The starting design is an 83-residue helical minibinder with no reliably predicted way of sitting on its target, L-threonylcarbamoyladenylate synthase from Actinomycetota. Every structure and binding outcome here is computed, and none is measured.

Target sequence: MQENDLNLAIDAIANDEVVGIPTETVYGLAVNPYSSKAVEKLFSLKERDEKKPVGLLVDSYNTFANLEIVSDYAESLSLYWPGPLTVVVETSEQFALGVGTIDPMSIGVRVPDHKIAISFLVETGPLAVTSANRSGETEATSHIEAESIFSDGVSAYIEGESSINQASTVVDLRISGGKILRQGSLRWPPSYC

Starting binder: DDEFNDEEIYEAMGLTEEEYLKLLSKDLAERIDRIFKRKSKKMSPEEKEKLYKMYKRIMKRRAKKFPELKEEFQKKLNELYNQ

The two are predicted to dock like this:
Amino acid sequence: MQENDLNLAIDAIANDEVVGIPTETVYGLAVNPYSSKAVEKLFSLKERDEKKPVGLLVDSYNTFANLEIVSDYAESLSLYWPGPLTVVVETSEQFALGVGTIDPMSIGVRVPDHKIAISFLVETGPLAVTSANRSGETEATSHIEAESIFSDGVSAYIEGESSINQASTVVDLRISGGKILRQGSLRWPPSYC
Amino acid sequence: DDEFNDEEIYEAMGLTEEEYLKLLSKDLAERIDRIFKRKSKKMSPEEKEKLYKMYKRIMKRRAKKFPELKEEFQKKLNELYNQ
Repeated sequence: MQENDLNLAIDAIANDEVVGIPTETVYGLAVNPYSSKAVEKLFSLKERDEKKPVGLLVDSYNTFANLEIVSDYAESLSLYWPGPLTVVVETSEQFALGVGTIDPMSIGVRVPDHKIAISFLVETGPLAVTSANRSGETEATSHIEAESIFSDGVSAYIEGESSINQASTVVDLRISGGKILRQGSLRWPPSYC
Repeated sequence: DDEFNDEEIYEAMGLTEEEYLKLLSKDLAERIDRIFKRKSKKMSPEEKEKLYKMYKRIMKRRAKKFPELKEEFQKKLNELYNQ
């Protein structure tokens, strides 16, 4: 991973552009979650239905815990992160339209288990991220595949690959006790919890 | 795959959209109470006031959708204010 590539990607996020980002699950497309301009670019690029909101990647459990979360969660959640677990929570954060759902505002959140992704998120803060594919098509697993799909529609492609090649497990924590919405590679609840 | 789709969520639970939103709202006061108690232990008085005001806004907005919860929310807000 070239330091120049990360710096270019950080600048692109700051300029309301779309950036490709590797994660352990799939390769993603990332934008500033507070920028309507950036989120609109992401949806247009993916040809994505506005009713299908995108989720959030954060660098750490502490960043997640500092969001304005209204859902109940145990501190033991930190034991699954970094990792392929997305939790859906209600929040009062003022994200751009298309990031999470509207009324009540709900957002899926994950700390990716990928060193390059975490390093990037430490610099940018939270990012709205979705899989790198046009709607209904197979997800990219590397910057090479993502570039073949989107070409110059993405401002920067951070070099890297996914390793699991399967989307995260999604758990709805808005419901007491949690409800599995999608079963990915991580089994919920794990034996420790 | 997409992160989640609200229709898929409430349909998988066998609920209408309104029933699902009511389910989320019934426990709201209790959830906020637990979250407030956990977070406020490490907060300055100024930080606590900001957190209280945030939850007050959330509860007031939800009470517009579910007026039957208004008294419960007000009672909880009074309890949180006195902590």

Each step changes the baseline, meaning the best design so far, and is compared with it. Only changes that improve on the baseline carry forward.

## Step 1: position 58

Q: With asparagine in place of Ile58, does the binder hold the target any differently?

A: Yes, its predicted hold weakens, so Ile58 stays. The change makes a hydrophobic position in helix 3 polar, and asparagine generally suits helices poorly. Either could matter, but neither design docks reliably enough for contacts to explain the loss.

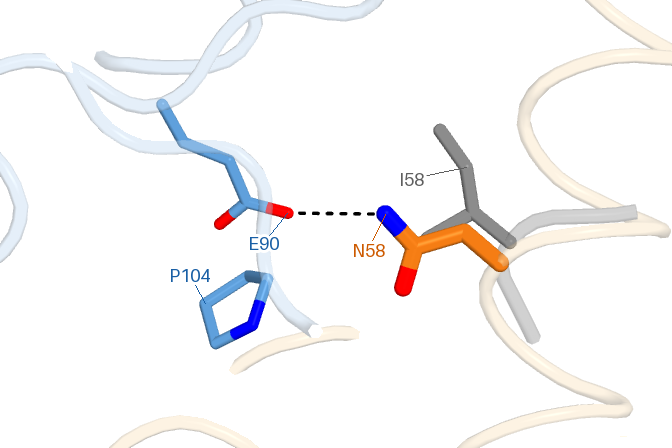
Asparagine (orange) in place of Ile58 (gray), with the old binder laid onto the new pose and target Glu90 and Pro104 in blue. Dashes in these pictures mark polar contacts in a single prediction; the text counts only contacts that most of the models share.

## Step 2: position 4

Q: What is the call on serine in place of Phe4: keep, cut or indifferent?

A: Cut; predicted binding worsens. The binder's opening loop trades a large aromatic ring for a small polar group. Losing hydrophobic surface may be the cost, though both poses are too uncertain to tell.

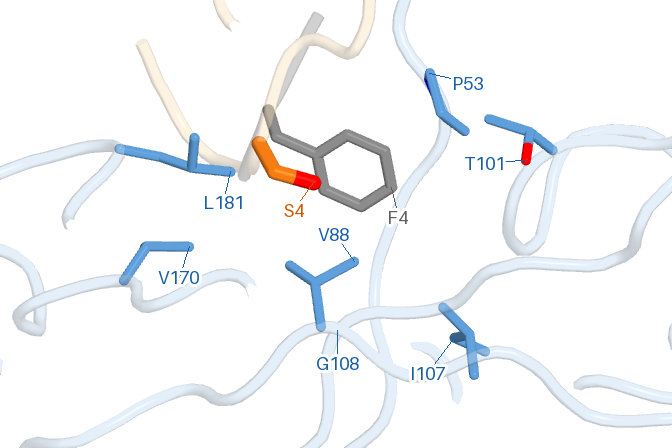
Serine in place of Phe4, with target residues including Pro53, Val88, Val170 and Leu181.

## Step 3: position 26

Q: True or false: glutamate in place of Lys26 costs some binding.

A: False; predicted binding is retained. Reversing this charge in helix 2 leaves the binder without a settled position on the target, and the baseline stands.

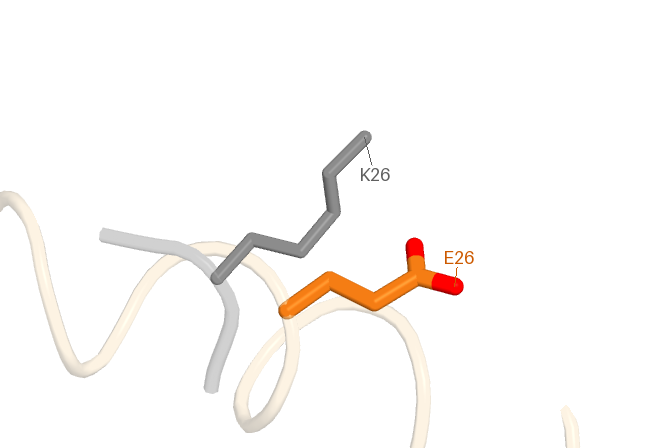
Glutamate in place of Lys26, with no target residue near enough to draw.

## Step 4: position 3

Q: How does proline in place of Glu3 affect binding?

A: It leaves predicted binding as is. Proline removes a negative charge and restricts the opening loop's backbone, but no dependable interface emerges. Glu3 stays.

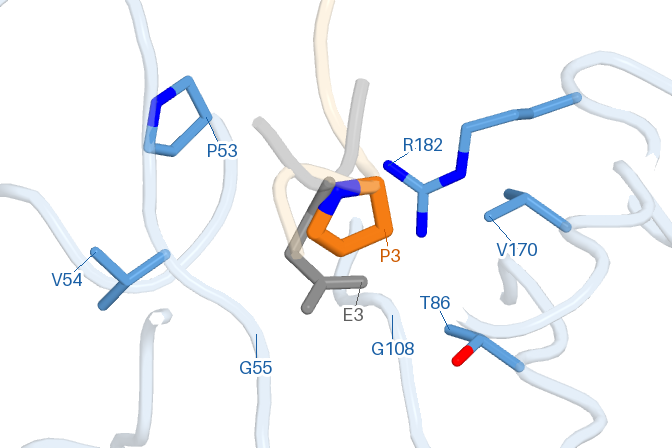
Proline in place of Glu3, with target residues including Pro53, Val54 and Gly55.

## Step 5: position 2

Q: Does glutamine in place of Asp2 hurt binding?

A: No, computed binding is essentially unchanged. This loop side chain becomes longer and neutral, while the binder's placement remains uncertain. Asp2 stays.

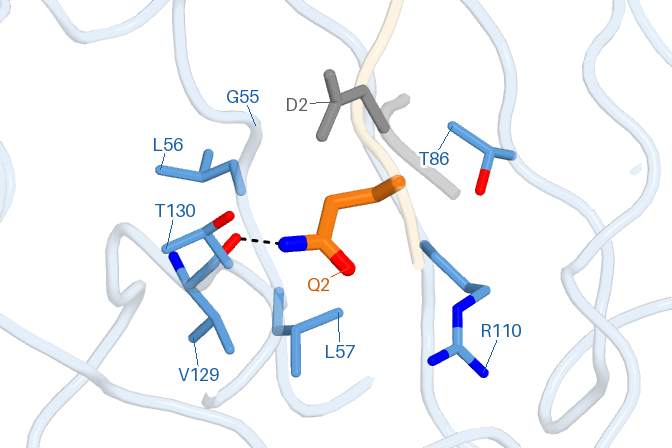
Glutamine in place of Asp2, with the old binder laid onto the new pose near target Thr86, Arg110 and Thr130.

## Step 6: positions 1 and 6

Q: Suppose we put histidine in place of Asp1 and glutamate in place of Asp6. What happens to binding?

A: Predicted binding stays put. The loop's first residue loses its acid group, and the acidic side chain in helix 1 lengthens. There are still no trustworthy contacts to compare, and neither change is kept.

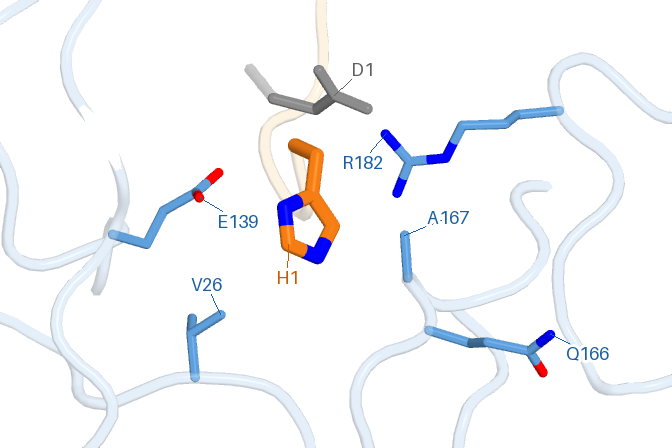
Histidine in place of Asp1, near target Glu139, Ala167 and Arg182.

## Step 7: positions 4 and 6

Q: With asparagine in place of Phe4 and tyrosine in place of Asp6, does the binder hold on any differently?

A: Not really; its predicted hold is much as before, although contacts can now be made out. Binder Asn4 hydrogen-bonds to the backbone of target Pro53, and the tyrosine ring lies against the target's hydrophobic Val88, Val170 and Leu181. These plausible pairings bring no overall gain, so the starting design remains the baseline.

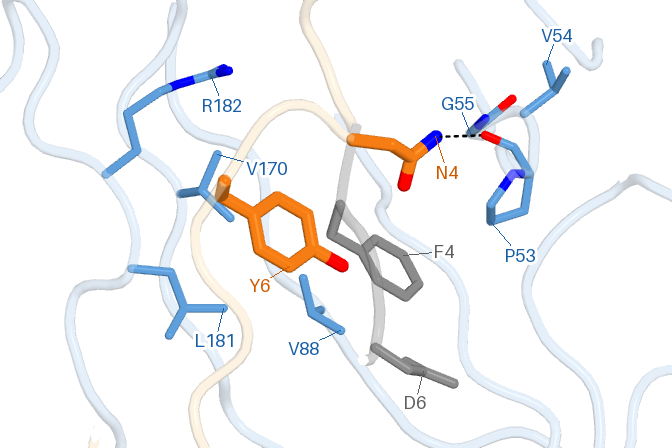
Asparagine in place of Phe4 and tyrosine in place of Asp6, near target Pro53, Val88, Val170 and Leu181.

## Step 8: positions 54, 57 and 62

Q: Keep, cut or indifferent: valine in place of Met54, lysine in place of Arg57 and histidine in place of Arg62?

A: Indifferent; predicted binding is flat. All three lie in helix 3. The histidine hydrogen-bonds to target Glu90 and rests on Pro104, but the valine only grazes target Glu68 and Ser92, as the lysine does Ser92 and Gln94. The set is not carried forward.

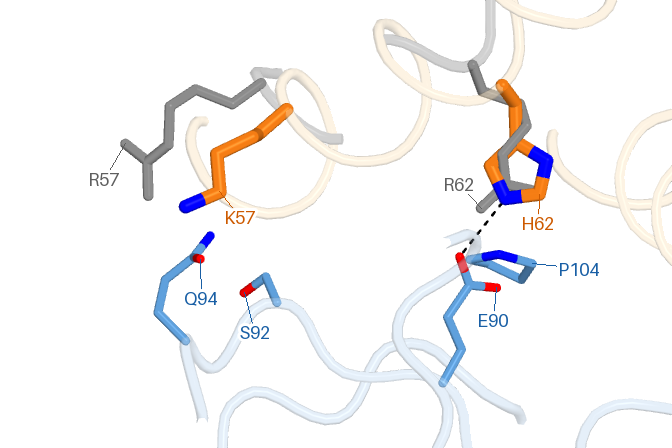
Histidine in place of Arg62 and lysine in place of Arg57, with target Glu90, Ser92, Gln94 and Pro104.

## Step 9: positions 6, 12 and 54

Q: True or false: asparagine in place of Asp6, isoleucine in place of Ala12 and valine in place of Met54 together cost some binding.

A: False; the design gains predicted binding and becomes the baseline. Unlike the start, it has a defined interface. In helix 1, Ile12 meets target Leu181, a natural hydrophobic pairing, while Asn6 just brushes target Thr101. In helix 3, Val54 sits against target Glu68. Isoleucine's extra reach over alanine may help anchor the binder, but no single change can take the credit.

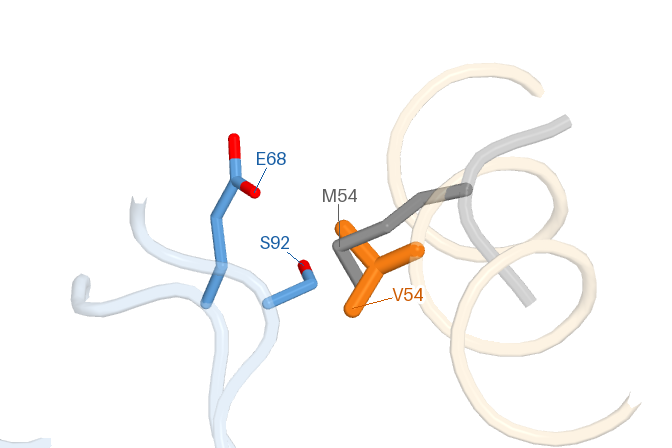
Valine in place of Met54, with target Glu68 and Ser92.

## Step 10: position 54

Q: Briefly, how does lysine in place of Val54 affect binding?

A: It erodes predicted binding, so Val54 stays. Lysine keeps valine's contact with target Glu68 and adds a salt bridge, but binder Arg57 loses its own bridge to that residue. Binder Ile35 and Tyr55 also lose their packing against target Asp72 and Val70, respectively, and binder Asp1 approaches the like-charged target Glu139.

New contacts, from binder Phe4 to target Ile107 and from binder Arg31 to the target's Val70 backbone, apparently do not compensate. The two positive side chains may be competing for one acidic partner.

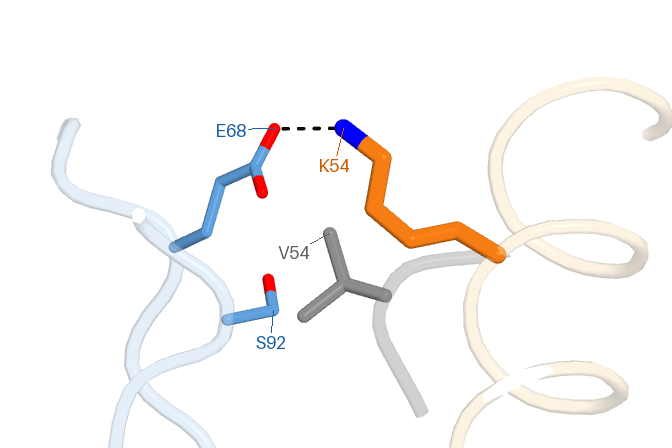
Lysine in place of Val54, with target Glu68 and Ser92.

## Step 11: position 57

Q: Does lysine in place of Arg57 hurt binding?

A: No, it is predicted to help, and it joins the baseline. Lysine preserves the salt bridge to target Glu68 and adds packing against Ser92, although binder Met13 loses contact with target Lys179. The slimmer side chain may fit better here. The benefit may also depend on its surroundings, since the set containing it in step 8 brings no gain.

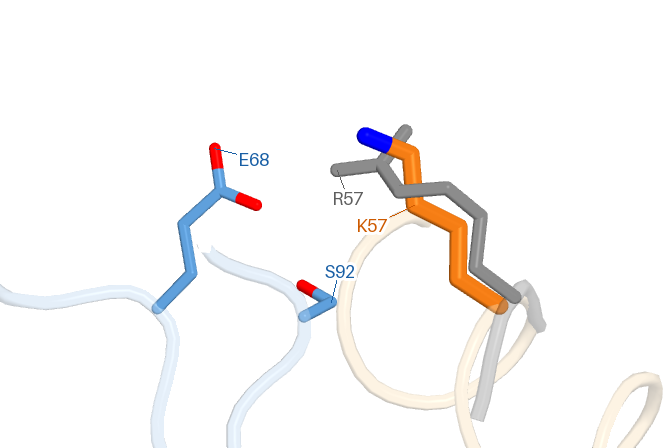
Lysine in place of Arg57, with target Glu68 and Ser92.

## Step 12: position 5

Q: Suppose we introduce glutamate in place of Asn5. What happens to binding?

A: Predicted binding decreases sharply, and the change is dropped. In the opening loop, asparagine only skims target Lys51 and Lys52, whereas glutamate lies against Lys52. Binder Glu3, Met13 and Ile58 also gain contacts with target Pro53, Lys179 and Glu90, respectively. An acid beside lysines looks attractive, and these contacts do not explain the large loss.

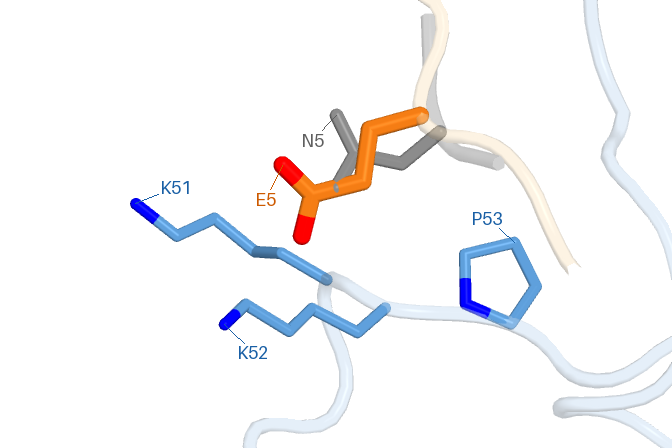
Glutamate in place of Asn5, with target Lys51, Lys52 and Pro53.

## Step 13: position 1

Q: If we put serine in place of Asp1, does the binder hold the target any differently?

A: Not really; the modelled hold is about the same. Both residues hydrogen-bond to target Arg182 through their own backbone, which may be why the side chain matters little. Asp1 stays.

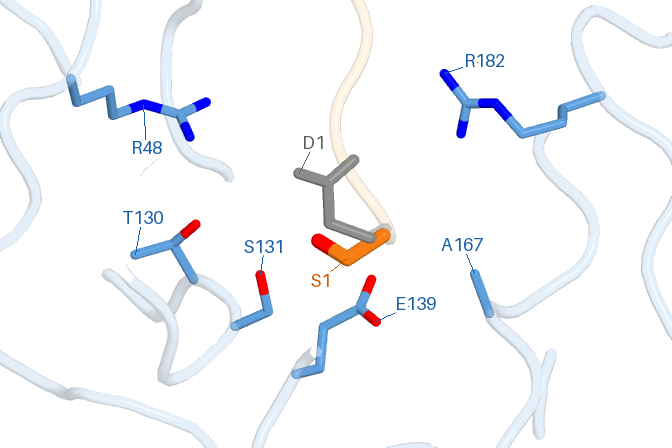
Serine in place of Asp1, near target Arg48, Thr130, Glu139 and Arg182.

## Step 14: position 7

Q: What is the call on aspartate in place of Glu7: keep, cut or indifferent?

A: Indifferent; computed binding is flat. This helix 1 side chain shortens but keeps its charge, and neither version makes a lasting contact with the target. The baseline stands.

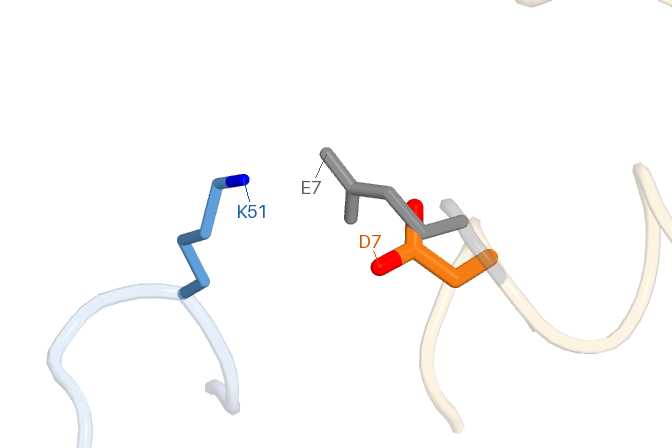
Aspartate in place of Glu7, with target Lys51.

## Step 15: position 62

Q: True or false: lysine in place of Arg62 costs some binding.

A: True, and the predicted loss is large, so Arg62 stays. Arginine forms a salt bridge from helix 3 to target Glu90, while with lysine the binder no longer docks reliably. Positive charge alone seems insufficient, and arginine's reach or broad hydrogen-bonding group may matter. Histidine also reaches Glu90 in step 8, but in a different design that is no better than the start.

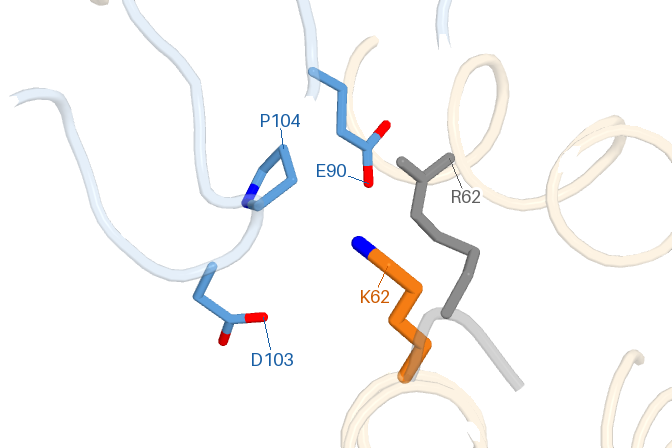
Lysine in place of Arg62, with target Glu90, Asp103 and Pro104.

## Step 16: positions 5 and 35

Q: In short, how do serine in place of Asn5 and aspartate in place of Ile35 affect binding?

A: They boost predicted binding, and both enter the baseline. In helix 2, isoleucine rests only on target Asp72, whereas aspartate contacts Val70, Ser71 and Asp72 and hydrogen-bonds to the Ser71 backbone. Binder Ser5 stays peripheral, grazing target Lys51 and Pro53.

Elsewhere, binder Glu3 gains contact with target Pro53, binder Phe4 shifts from target Val88 and Thr101 to Val170 and Arg182, and binder Lys57 loses its bridge to target Glu68. The new hydrogen bond may offset bringing two acids together, but the effects of the two changes cannot be separated.

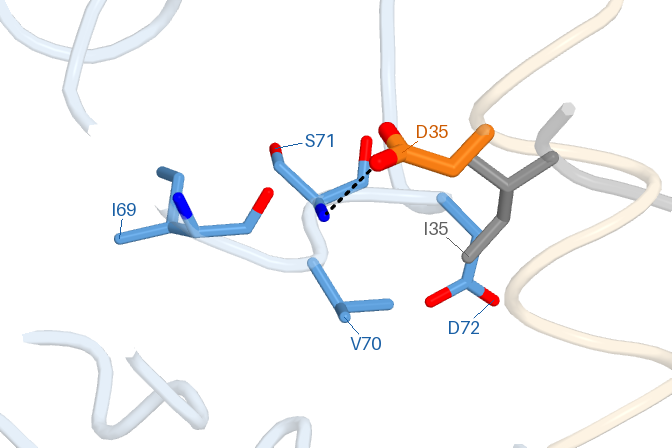
Aspartate in place of Ile35, with target Ile69, Val70, Ser71 and Asp72.

## Step 17: position 1

Q: On this baseline, does serine in place of Asp1 hurt binding?

A: No, predicted binding is essentially unchanged. Serine gives up a salt bridge that Asp1 now makes with target Lys52, but keeps the backbone hydrogen bond to target Arg182. Binder Arg34 gains a hydrogen bond to target Ser176. The bridge appears dispensable, though with no improvement Asp1 stays.

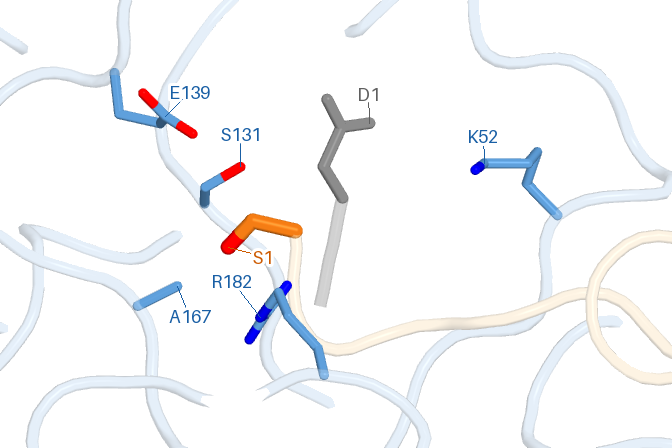
Serine in place of Asp1, near target Lys52, Glu139 and Arg182.

## Step 18: position 24

Q: Suppose we put isoleucine in place of Leu24. What happens to binding?

A: Predicted binding increases, and the change is kept. Leucine in helix 2 touches target Pro104, Arg174 and Ile175, while isoleucine retains only Arg174. However, binder Asp2 and Arg34 gain packing against target Thr86 and Asp72, respectively, and the backbone of binder Glu3 hydrogen-bonds to target Lys52. The different branching may let the rest of the binder settle more favorably.

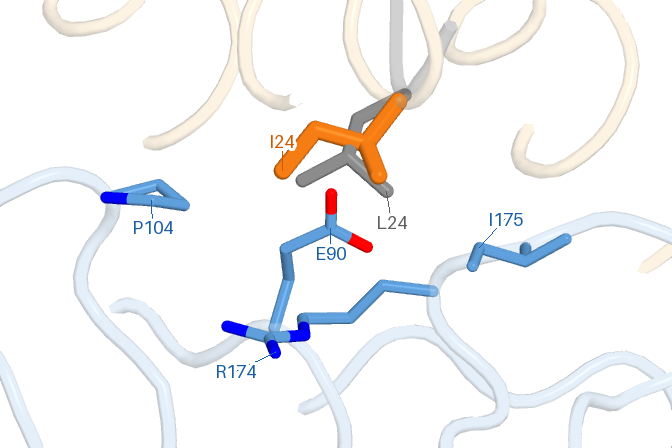
Isoleucine in place of Leu24, with target Glu90, Pro104, Arg174 and Ile175.

## What this target wants

The best design overall comes from step 18: DDEFSNEEIYEIMGLTEEEYLKLISKDLAERIDRDFKRKSKKMSPEEKEKLYKVYKKIMKRRAKKFPELKEEFQKKLNELYNQ

It differs from the start by carrying Ser5, Asn6, Ile12, Ile24, Asp35, Val54 and Lys57. Its predicted binding is far better, and its interface is modelled with confidence.

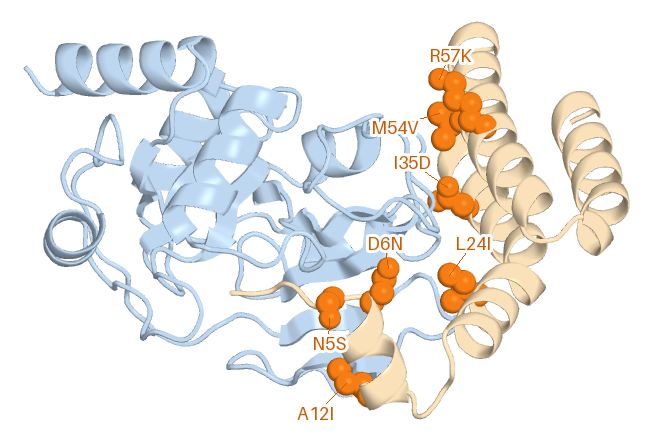
The final complex, with the target pale blue, the binder pale orange and side chains that differ from the start as orange spheres.

The predictions favor hydrophobic side chains over the target's Val170, Ile175 and Leu181, supplied by binder Phe4, Ile9, Ile12, Met13, Tyr20 and Leu23. Nearby, binder acids meet target bases: Asp2 pairs with Arg110 and Arg182, and Glu8 with Lys52. Most of these positions are not tested singly in a docked design.

Along helix 2, they favor isoleucine at position 24 against target Arg174, with binder Arg31 and Arg34 bridging to target Glu90 and Asp72, and binder Asp35 bonding to the target's Ser71 backbone. In helix 3, they favor compact, neutral Val54 beside Lys57, which again bridges to target Glu68 in the final model. Binder Ile58 covers target Glu90 through Ser92, and binder Arg62 pairs with Glu90.

The binder's positions 1 and 7 appear tolerant of the changes tried. The predictions argue against serine at 4, lysine at 54 and asparagine at 58, and most strongly against glutamate at 5 and lysine at 62, however well those charges seem to match the target.